Biochemist: The target is polynucleotide kinase from Pseudomonadota, possibly a single domain of it: MTVVPCDLRLSPLNHTWVLDFDGTLVRHNGHKRGEDEWLPGALEFLRSIPEGDLVILLTAREETYRERTEAFIRAAGVRVDAVHFNVPMGERILINDTKPSGLTCAHAVAPTRDEGLEGLRIVIDP

The starting binder is this nanobody: QVQLQESGGGLVQAGGSLRLSCAASGFTFRTSSLGWYRQAPGKEREFVAWIRSGAWTSYADSVKGRFTISRDNAKNTVYLQMNSLKPEDTAVYYCARVAARDDDERYYWGQGTQVTVSS

Structure prediction before any mutation:
């Protein structure tokens, strides 16, 4: 099944990105096979993130995989400002108030496992 | 104090080109989002082009393919290259910056530079 293109409409303010790893940025469970692999569009997306944005990674990977996971990310030369390991496997829930102007400050994008991010388009809506 | 100073406007024949500049000071430029709006006589100010820190840009449909926004972080300057100009592009062009203030977005504007496109 082809992923339908997804437009994420954002203000021109600097953003905080909270990203899943397995199945979203890398092929699911590559670390258990000893070989991680970036999904289509994942590196391009990460490299495009403006310097003023904060990038946080959440992964259910066990702490024993920290060094090799961080080395894999480092080898690609992409910036990740924080990585949280051992996160629970259930839903990840973002709660954030709306600004007085009406600006929505909570967004969620749920790509299909292992399809990557080629369908994701960031639209700055000033 | 935030300052935005536009330059490069003028009179140009239809089909011609102009490059606008916006010199910025009073804030951290590298991580800021800036852009251009325009206002024709009797009309409301309208969005033209926007650039985030980095390569993320956005354009109004009416200028896509003709206008290109860019930035030079070393010079704290944002540019608007306007090609294939039409009389409909005649307006005062304003450099704009957005920032968070009082937990909301706030726009800061330059003084504007006039662009007049003759037929």
């Amino acid at each position: 099944m082809t992923v339908v293109p997804c437009d994420l409409r954002l203000s021109p303010l600097n953003h905080t990105w909270v990203l899943d790893f397995d199945g979203t940025l890398v092929r699911h469970n590559g670390h258990k096979r000893g070989e991680d692999e970036w999904l289509p569009g994942a590196l391009e997306f990460l490299r495009s993130i403006p310097e003023g944005d904060l990038v946080i990674l959440l992964t259910a990977r066990e702490e024993t995989y920290r060094e090799r996971t961080e080395a894999f990310i480092r080898a690609a030369g992409v910036r990740v400002d924080a990585v949280h390991f051992n996160v629970p496997m259930g839903e990840r829930i973002l709660i954030n108030d709306t600004k007085p102007s009406g600006l929505t400050c909570a967004h969620a994008v749920a790509p299909t496992r292992d399809e990557g991010l080629e369908g994701l388009r960031i639209v700055i809506d000033p | 104090q935030v300052q935005l100073q536009e330059s490069g406007g003028g009179l140009v024949q239809a089909g011609g080109s102009l490059r606008l500049s916006c010199a910025a000071s009073g804030f951290t430029f590298r991580t800021s989002s800036l852009g251009w709006y325009r206002q024709a006589p009797g009309k409301e100010r309208e969005f033209v082009a926007w650039i985030r820190s980095g390569a993320w840009t956005s354009y109004a449909d009416s200028v896509k393919g003709r206008f290109t926004i860019s930035r030079d972080n070393a010079k704290n300057t944002v540019y608007l290259q306007m090609n294939s100009l039409k009389p409909e592009d005649t307006a005062v062009y304003y450099c704009a910056r957005v920032a968070a203030r009082d937990d909301d977005e706030r726009y800061y504007w330059g003084q504007g530079t006039q662009v007049t496109v003759s037929s």

Structural biologist: Every structure and binding effect we discuss is a computational prediction, not a measurement.

Biochemist: Does the binder's Trp56Arg variant retain, exceed or fall short of the starting design's binding?

Structural biologist: It is predicted to fall far short. Trp56, in CDR2, lies against the target's Trp17, Ser48, Ile49, Pro50 and Ile122, and hydrogen-bonds to Ser48. With arginine, no reliable binding arrangement emerges. A flexible, charged side chain probably substitutes poorly for a broad ring on this largely nonpolar patch.

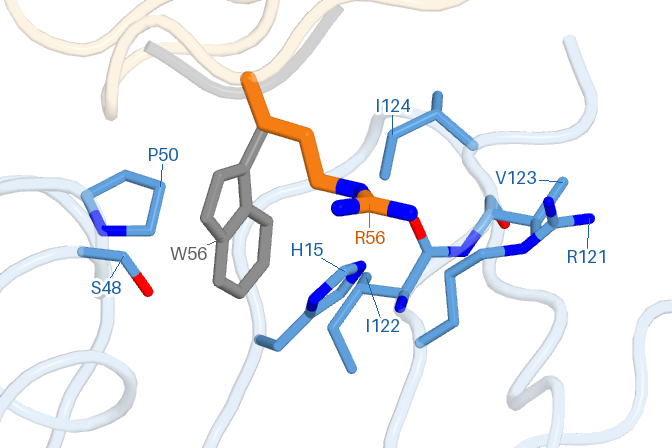
Trp56Arg overlaid on the starting pose, with the old side chain gray, the new one orange and target residues, including Ser48, Pro50 and Ile122, blue. Throughout, dashed lines are the polar contacts of just the one model drawn; some don't hold up in repeat predictions, and the text doesn't count them.

Biochemist: Which direction does affinity move with Ser33Val?

Structural biologist: Sharply downward, in the prediction. Ser33, in CDR1, touches the target's Pro12 and hydrogen-bonds to its backbone. The variant cannot be placed with confidence, plausibly because valine lacks the hydroxyl and adds a branch where room is limited.

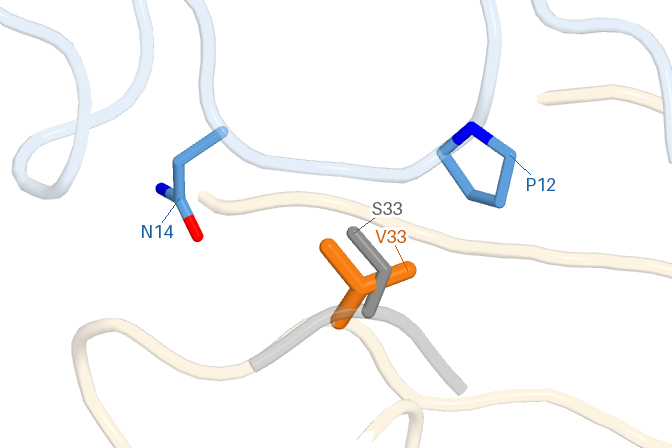
Ser33Val beside the target's Pro12 and Asn14.

Biochemist: If the Trp56Val variant were made, would it lose grip on the target?

Structural biologist: Yes, its predicted grip loosens greatly, and its position becomes uncertain. Valine is nonpolar, but presumably too small to cover the target patch around Trp17, Pro50 and Ile122. Its side chain also offers no hydrogen bond to the target's Ser48.

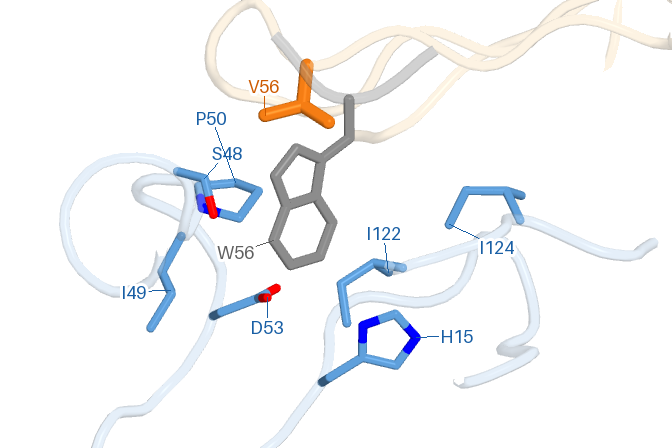
Trp56Val with the target's Ser48, Ile49, Pro50 and Ile122.

Biochemist: What about Arg52Ala for the binder? Is it worth it?

Structural biologist: Probably not; binding is predicted to fall steeply. Arg52, in CDR2, forms a salt bridge with the target's Asp53, hydrogen-bonds to its Asn14, His15 and Leu13 backbone, and rests against its Pro50 and Ile124. Alanine has neither the charge nor the reach for that, which may explain why no convincing complex appears.

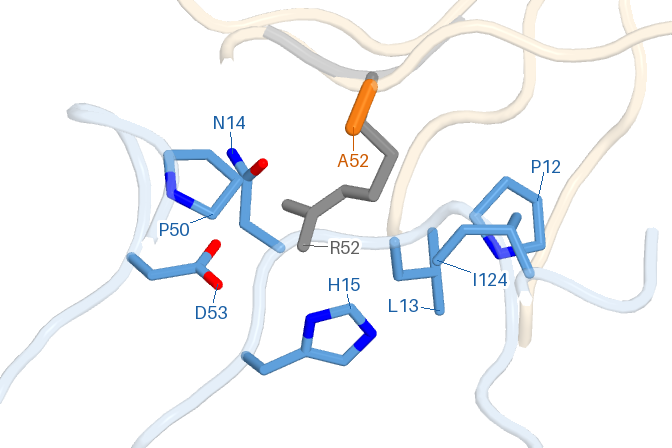
Arg52Ala with the target's Leu13, Asn14, His15 and Asp53.

Biochemist: Do Thr31Tyr, Ser53Tyr and Asp103Glu together make the association less stable?

Structural biologist: Yes, the modelled association is much less stable. In the parent, still the starting design, Thr31 of CDR1 touches the target's Gly52 and hydrogen-bonds through its backbone to the target's Asn14. Ser53 of CDR2 grazes target Pro50, and the backbone of Asp103 in CDR3 bonds to target Lys99. The tyrosines might crowd the interface, but the variant has no dependable structure, and no mutation can be singled out.

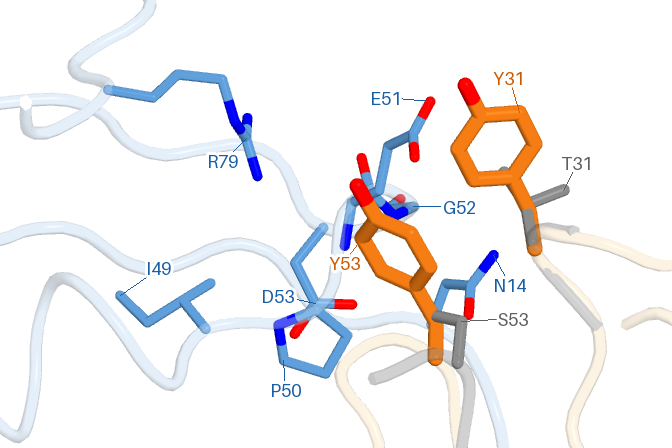
Ser53Tyr and Thr31Tyr overlaid on the parent's pose, near the target's Asn14, Pro50, Glu51 and Gly52.

Biochemist: Does Arg30Gln with Arg52Asn match, exceed or fall short of the parent?

Structural biologist: Its computed binding falls far short, with no clear placement on the target. Arg30, in CDR1, forms a salt bridge with the target's Glu51, as Arg52 does with the target's Asp53. Shorter, neutral amides probably suit this acidic loop poorly, though the cost of losing Arg30 alone is unknown.

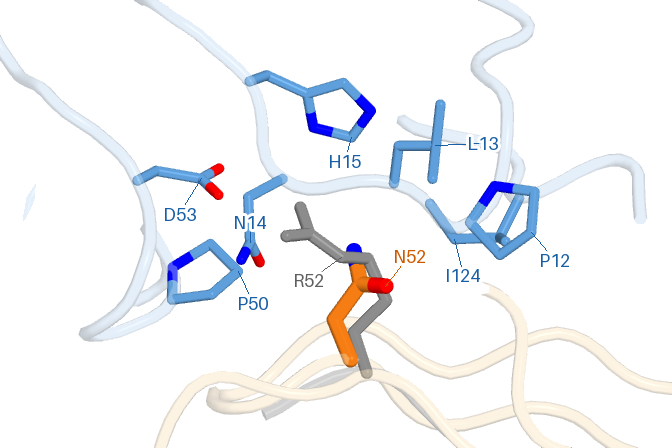
Arg52Asn with the target's Asn14, His15, Pro50 and Asp53.

Biochemist: Which way does affinity go with Thr31Tyr, Arg52Ala and Asp104His?

Structural biologist: A long way down, by prediction. Asp104, in CDR3, sits against the target's Pro100 and Ser101 and hydrogen-bonds to the latter. The new contacts are too uncertain to describe. Arg52Ala is already very damaging alone, so this says little about the tyrosine or histidine.

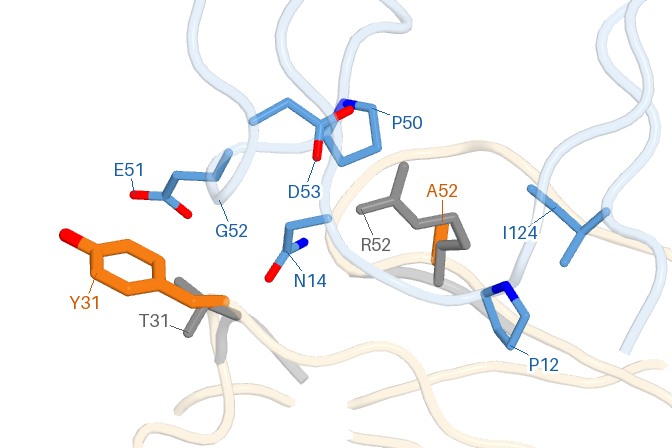
Arg52Ala and Thr31Tyr with the target's Asn14, Gly52 and Asp53.

Biochemist: Would a variant with Thr31Arg and Arg52Lys lose grip?

Structural biologist: Yes, its grip is expected to loosen, though less severely than in the preceding variants. It also lacks a trustworthy pose. Lysine keeps a positive charge for the target's Asp53, which may soften the loss, but probably cannot reproduce arginine's hydrogen bonding to the target's Asn14 and His15. The effect of Thr31Arg cannot be separated out.

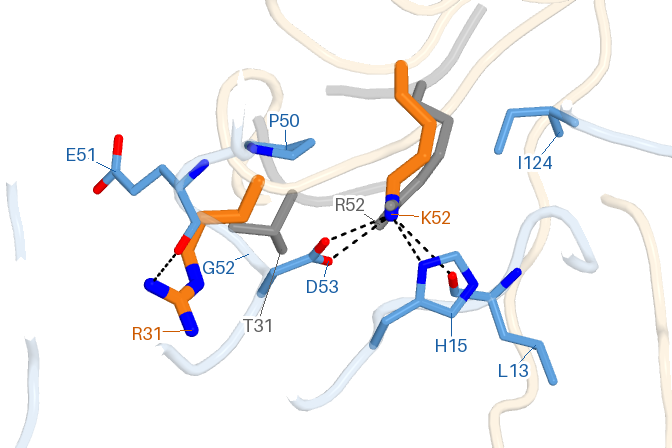
Arg52Lys and Thr31Arg with the target's His15, Glu51, Gly52 and Asp53.

Biochemist: Do Trp50Val and Trp56Ser destabilize the association?

Structural biologist: Yes, predicted stability drops greatly. Trp50, in CDR2, covers the target's Pro12, Ile124 and Pro126, while Trp56 covers the patch around target Pro50. Shrinking both removes much nonpolar surface, a likely reason that no well-defined complex remains.

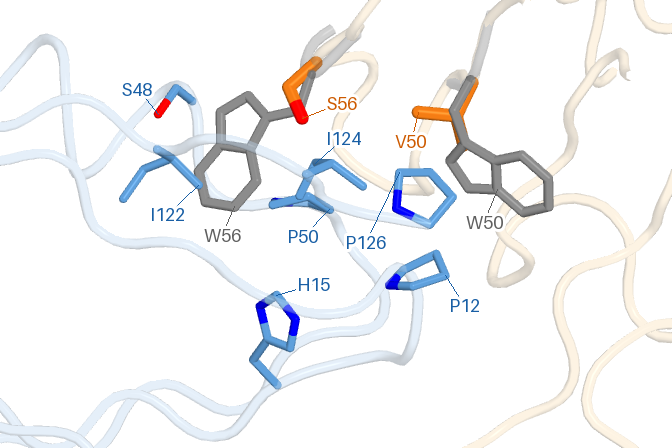
Trp56Ser and Trp50Val overlaid on the parent's pose, with the target's Pro12, Ser48, Pro50, Ile124 and Pro126.

Biochemist: Does Thr31Ile with Ser53Asn retain the parent's binding, exceed it or fall short?

Structural biologist: It exceeds it in the prediction, and this variant becomes the parent. Ile31 keeps the backbone hydrogen bond to the target's Asn14 and the contact with its Gly52, and now also leans on its Glu51. Where Ser53 only brushes target Pro50, Asn53 hydrogen-bonds to the backbone of target Ser48. These additions seem to outweigh the loss of Arg52's bond to the target's Leu13 backbone, although either mutation could be responsible.

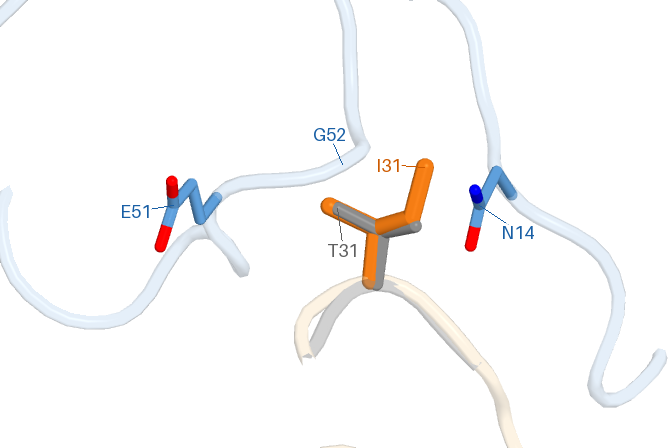
Thr31Ile with the target's Asn14, Glu51 and Gly52.

Biochemist: On this parent, where does Trp56Val move the affinity?

Structural biologist: Far downward, as computed. Here Trp56 contacts the target's Trp17, Ser48, Pro50, Ile122 and Ile124, still hydrogen-bonding to Ser48. Valine again leaves the binder without a credible placement, so the added contacts apparently cannot compensate for the missing ring.

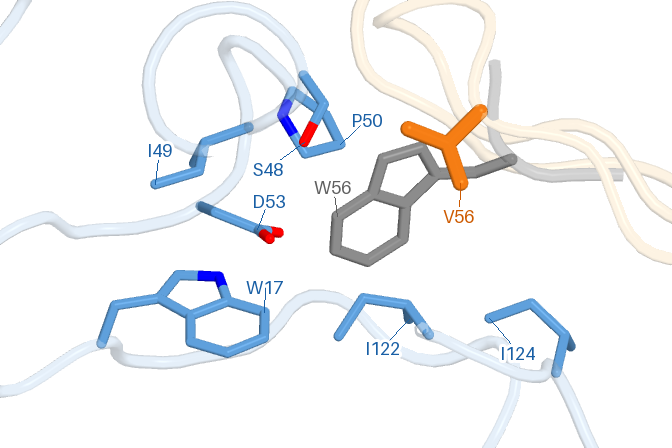
Trp56Val with the target's Trp17, Ser48, Pro50, Ile122 and Ile124.

Biochemist: Would Trp50Phe cost the binder any grip?

Structural biologist: Yes, a great deal of its modelled grip. Phenylalanine is aromatic but smaller, and may not span the target's Pro12, Ile124 and Pro126 as tryptophan does. Its own contacts are unresolved, but the result suggests that an aromatic ring alone is not enough here.

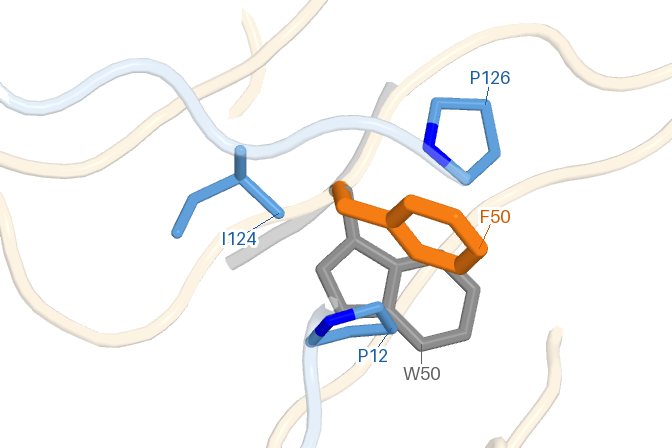
Trp50Phe with the target's Pro12, Ile124 and Pro126.

Biochemist: Is Ser33Phe with Ala100Leu worth making?

Structural biologist: Probably not; a large loss of binding is predicted, with no settled pose. Ala100, in CDR3, only skims the target's Leu13. Phenylalanine at 33, like valine, adds bulk and removes the hydroxyl that can bond to the target's Pro12 backbone. That fits a need for a small polar residue, although Leu100 may contribute too.

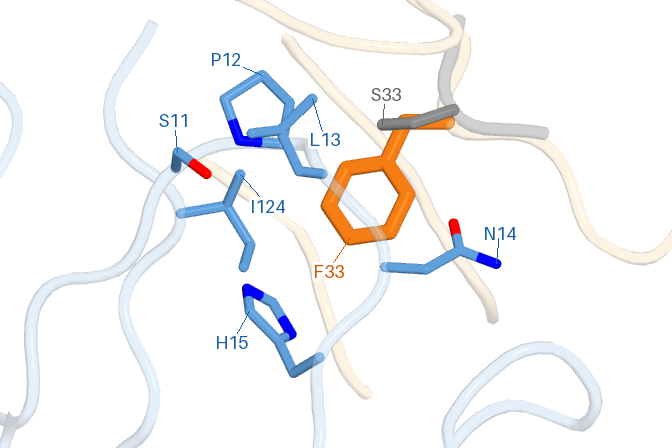
Ser33Phe with the target's Pro12, Leu13 and Asn14.

Biochemist: Do Arg52Leu and Asn53Ser make the complex less stable?

Structural biologist: Yes, far less stable by prediction, and its geometry is unclear. Leucine can pack, but cannot supply Arg52's salt bridge to target Asp53 or its hydrogen bonds to target Asn14 and His15. Returning to serine at binder position 53 probably also gives up the bond to target Ser48.

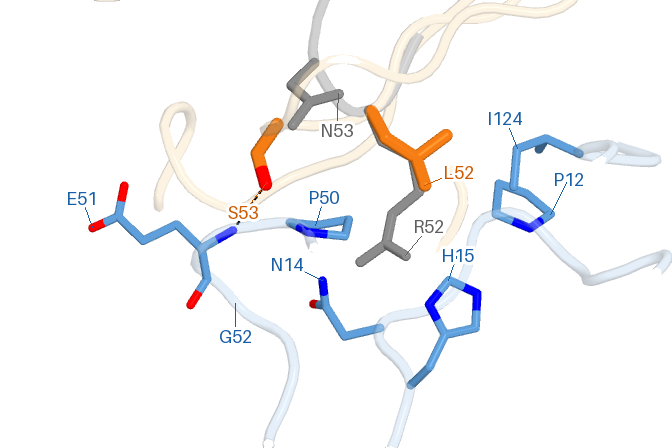
Arg52Leu and Asn53Ser with the target's Asn14, His15 and Pro50.

Biochemist: With Ala55Ser, Ser58Ile and Asp104Ser, does binding equal, exceed or fall short of the parent's?

Structural biologist: It is expected to fall far short. In CDR2, Ala55 scarcely reaches the target's Ser48, while Ser58 touches the target's Ile124 and hydrogen-bonds to its backbone. Isoleucine has no hydroxyl, and serine at 104 may not reach target Ser101 as aspartate does. Lost hydrogen bonds are a plausible cause, but the pose is unreliable and the mutations are not separated.

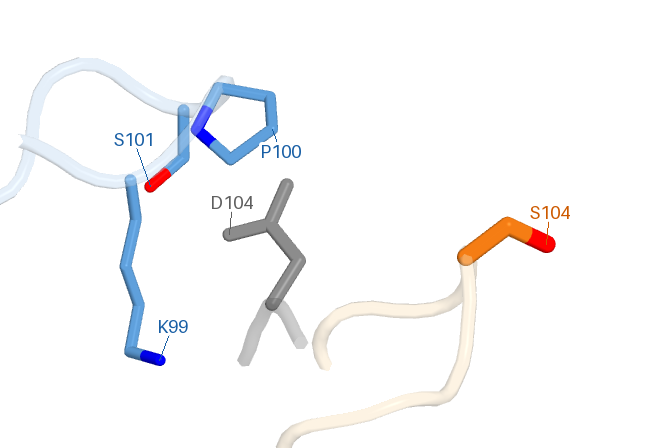
Asp104Ser overlaid on the parent's pose, with the target's Lys99, Pro100 and Ser101.

Biochemist: In which direction does Glu105Ile shift the affinity?

Structural biologist: Upward, in the prediction, so it joins Ile31 and Asn53 in the parent. Glu105, in CDR3, rests against the target's Leu13; isoleucine reaches both Leu13 and the adjacent Pro12. A nonpolar side chain probably suits that pair better than a carboxylate, which is costly to remove from water. The binder's Asp104 also gains contact with target Lys99.

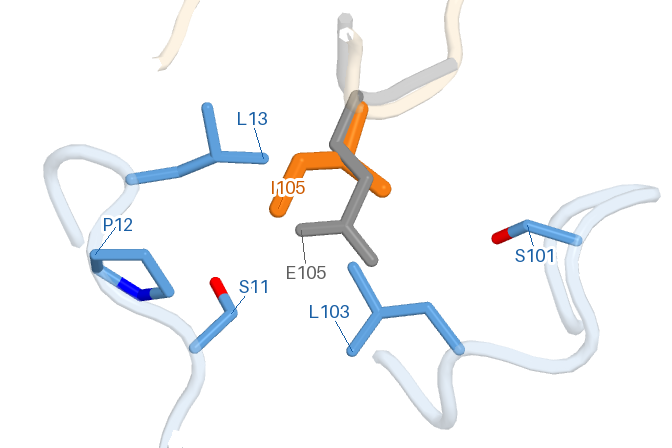
Glu105Ile with the target's Pro12, Leu13 and Ser101.

Biochemist: If Gly54Glu, Val98Ala and Arg106Glu were made together, would the binder lose grip?

Structural biologist: No, its predicted grip tightens, and all three are carried forward. In CDR3, Val98 touches the target's Pro12 and Leu13, whereas alanine keeps only Pro12. Positions 54 in CDR2 and 106 in CDR3 have no consistent target contact before or after, so the mutated residues' own contacts do not explain the gain.

Elsewhere, the binder's Tyr107 now meets target Pro12 and Pro126, and Ala55 settles against target Ser48, while Trp56 loses target Ile124. The loops may be adjusting their fit, but no single mutation can take the credit.

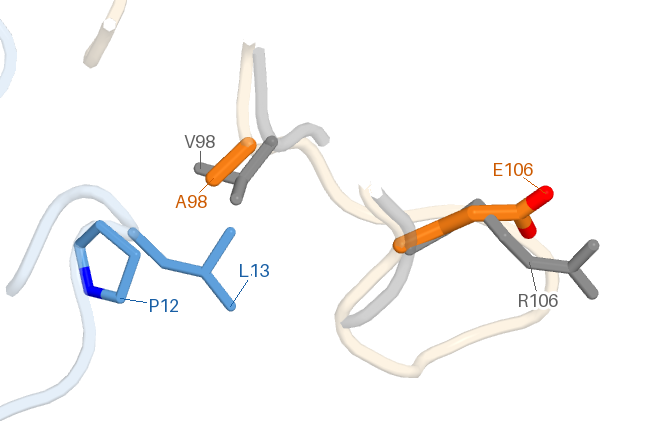
Val98Ala and Arg106Glu with the target's Pro12 and Leu13.

Biochemist: Which design is best overall?

Structural biologist: The one carrying Thr31Ile, Ser53Asn, Gly54Glu, Val98Ala, Glu105Ile and Arg106Glu. It is predicted to bind far better than the starting design, with moderate confidence in the modelled interface.

Its sequence is: QVQLQESGGGLVQAGGSLRLSCAASGFTFRISSLGWYRQAPGKEREFVAWIRNEAWTSYADSVKGRFTISRDNAKNTVYLQMNSLKPEDTAVYYCARAAARDDDIEYYWGQGTQVTVSS

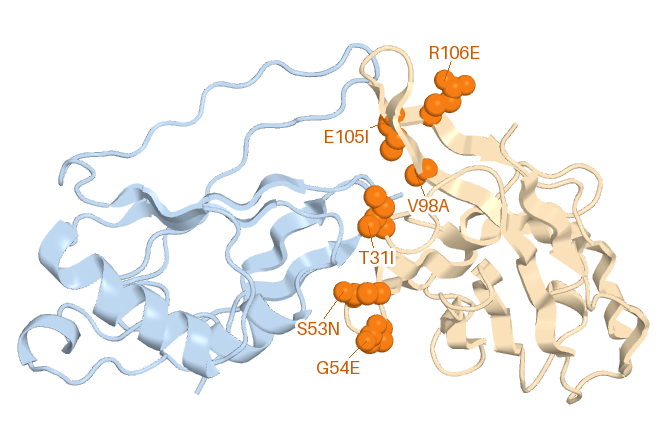
The final complex, with the target pale blue, the binder pale orange and side chains that differ from the start as orange spheres.

Biochemist: So what does this target want from a binder?

Structural biologist: The predictions favor a CDR2 core of Trp50, Arg52 and Trp56. The tryptophans cover the target's proline- and isoleucine-rich surfaces, and the arginine ties together its Asn14, His15 and Asp53. They also favor a small hydrogen-bonding serine at binder position 33. The binder's Arg30, Ser58 and Asp104 make polar contacts that look worth keeping, though that evidence comes only from combined mutations.

Predicted gains lie around this core, most clearly with nonpolar Ile105 against the target's Pro12 and Leu13. Ile31 for packing and Asn53 for hydrogen bonding are favored as a pair, and Glu54, Ala98 and Glu106 as a group. The predictions argue against replacing either tryptophan, even with phenylalanine at 50, putting a bulkier nonpolar residue at 33, or giving up arginine's charge and hydrogen bonds at 52.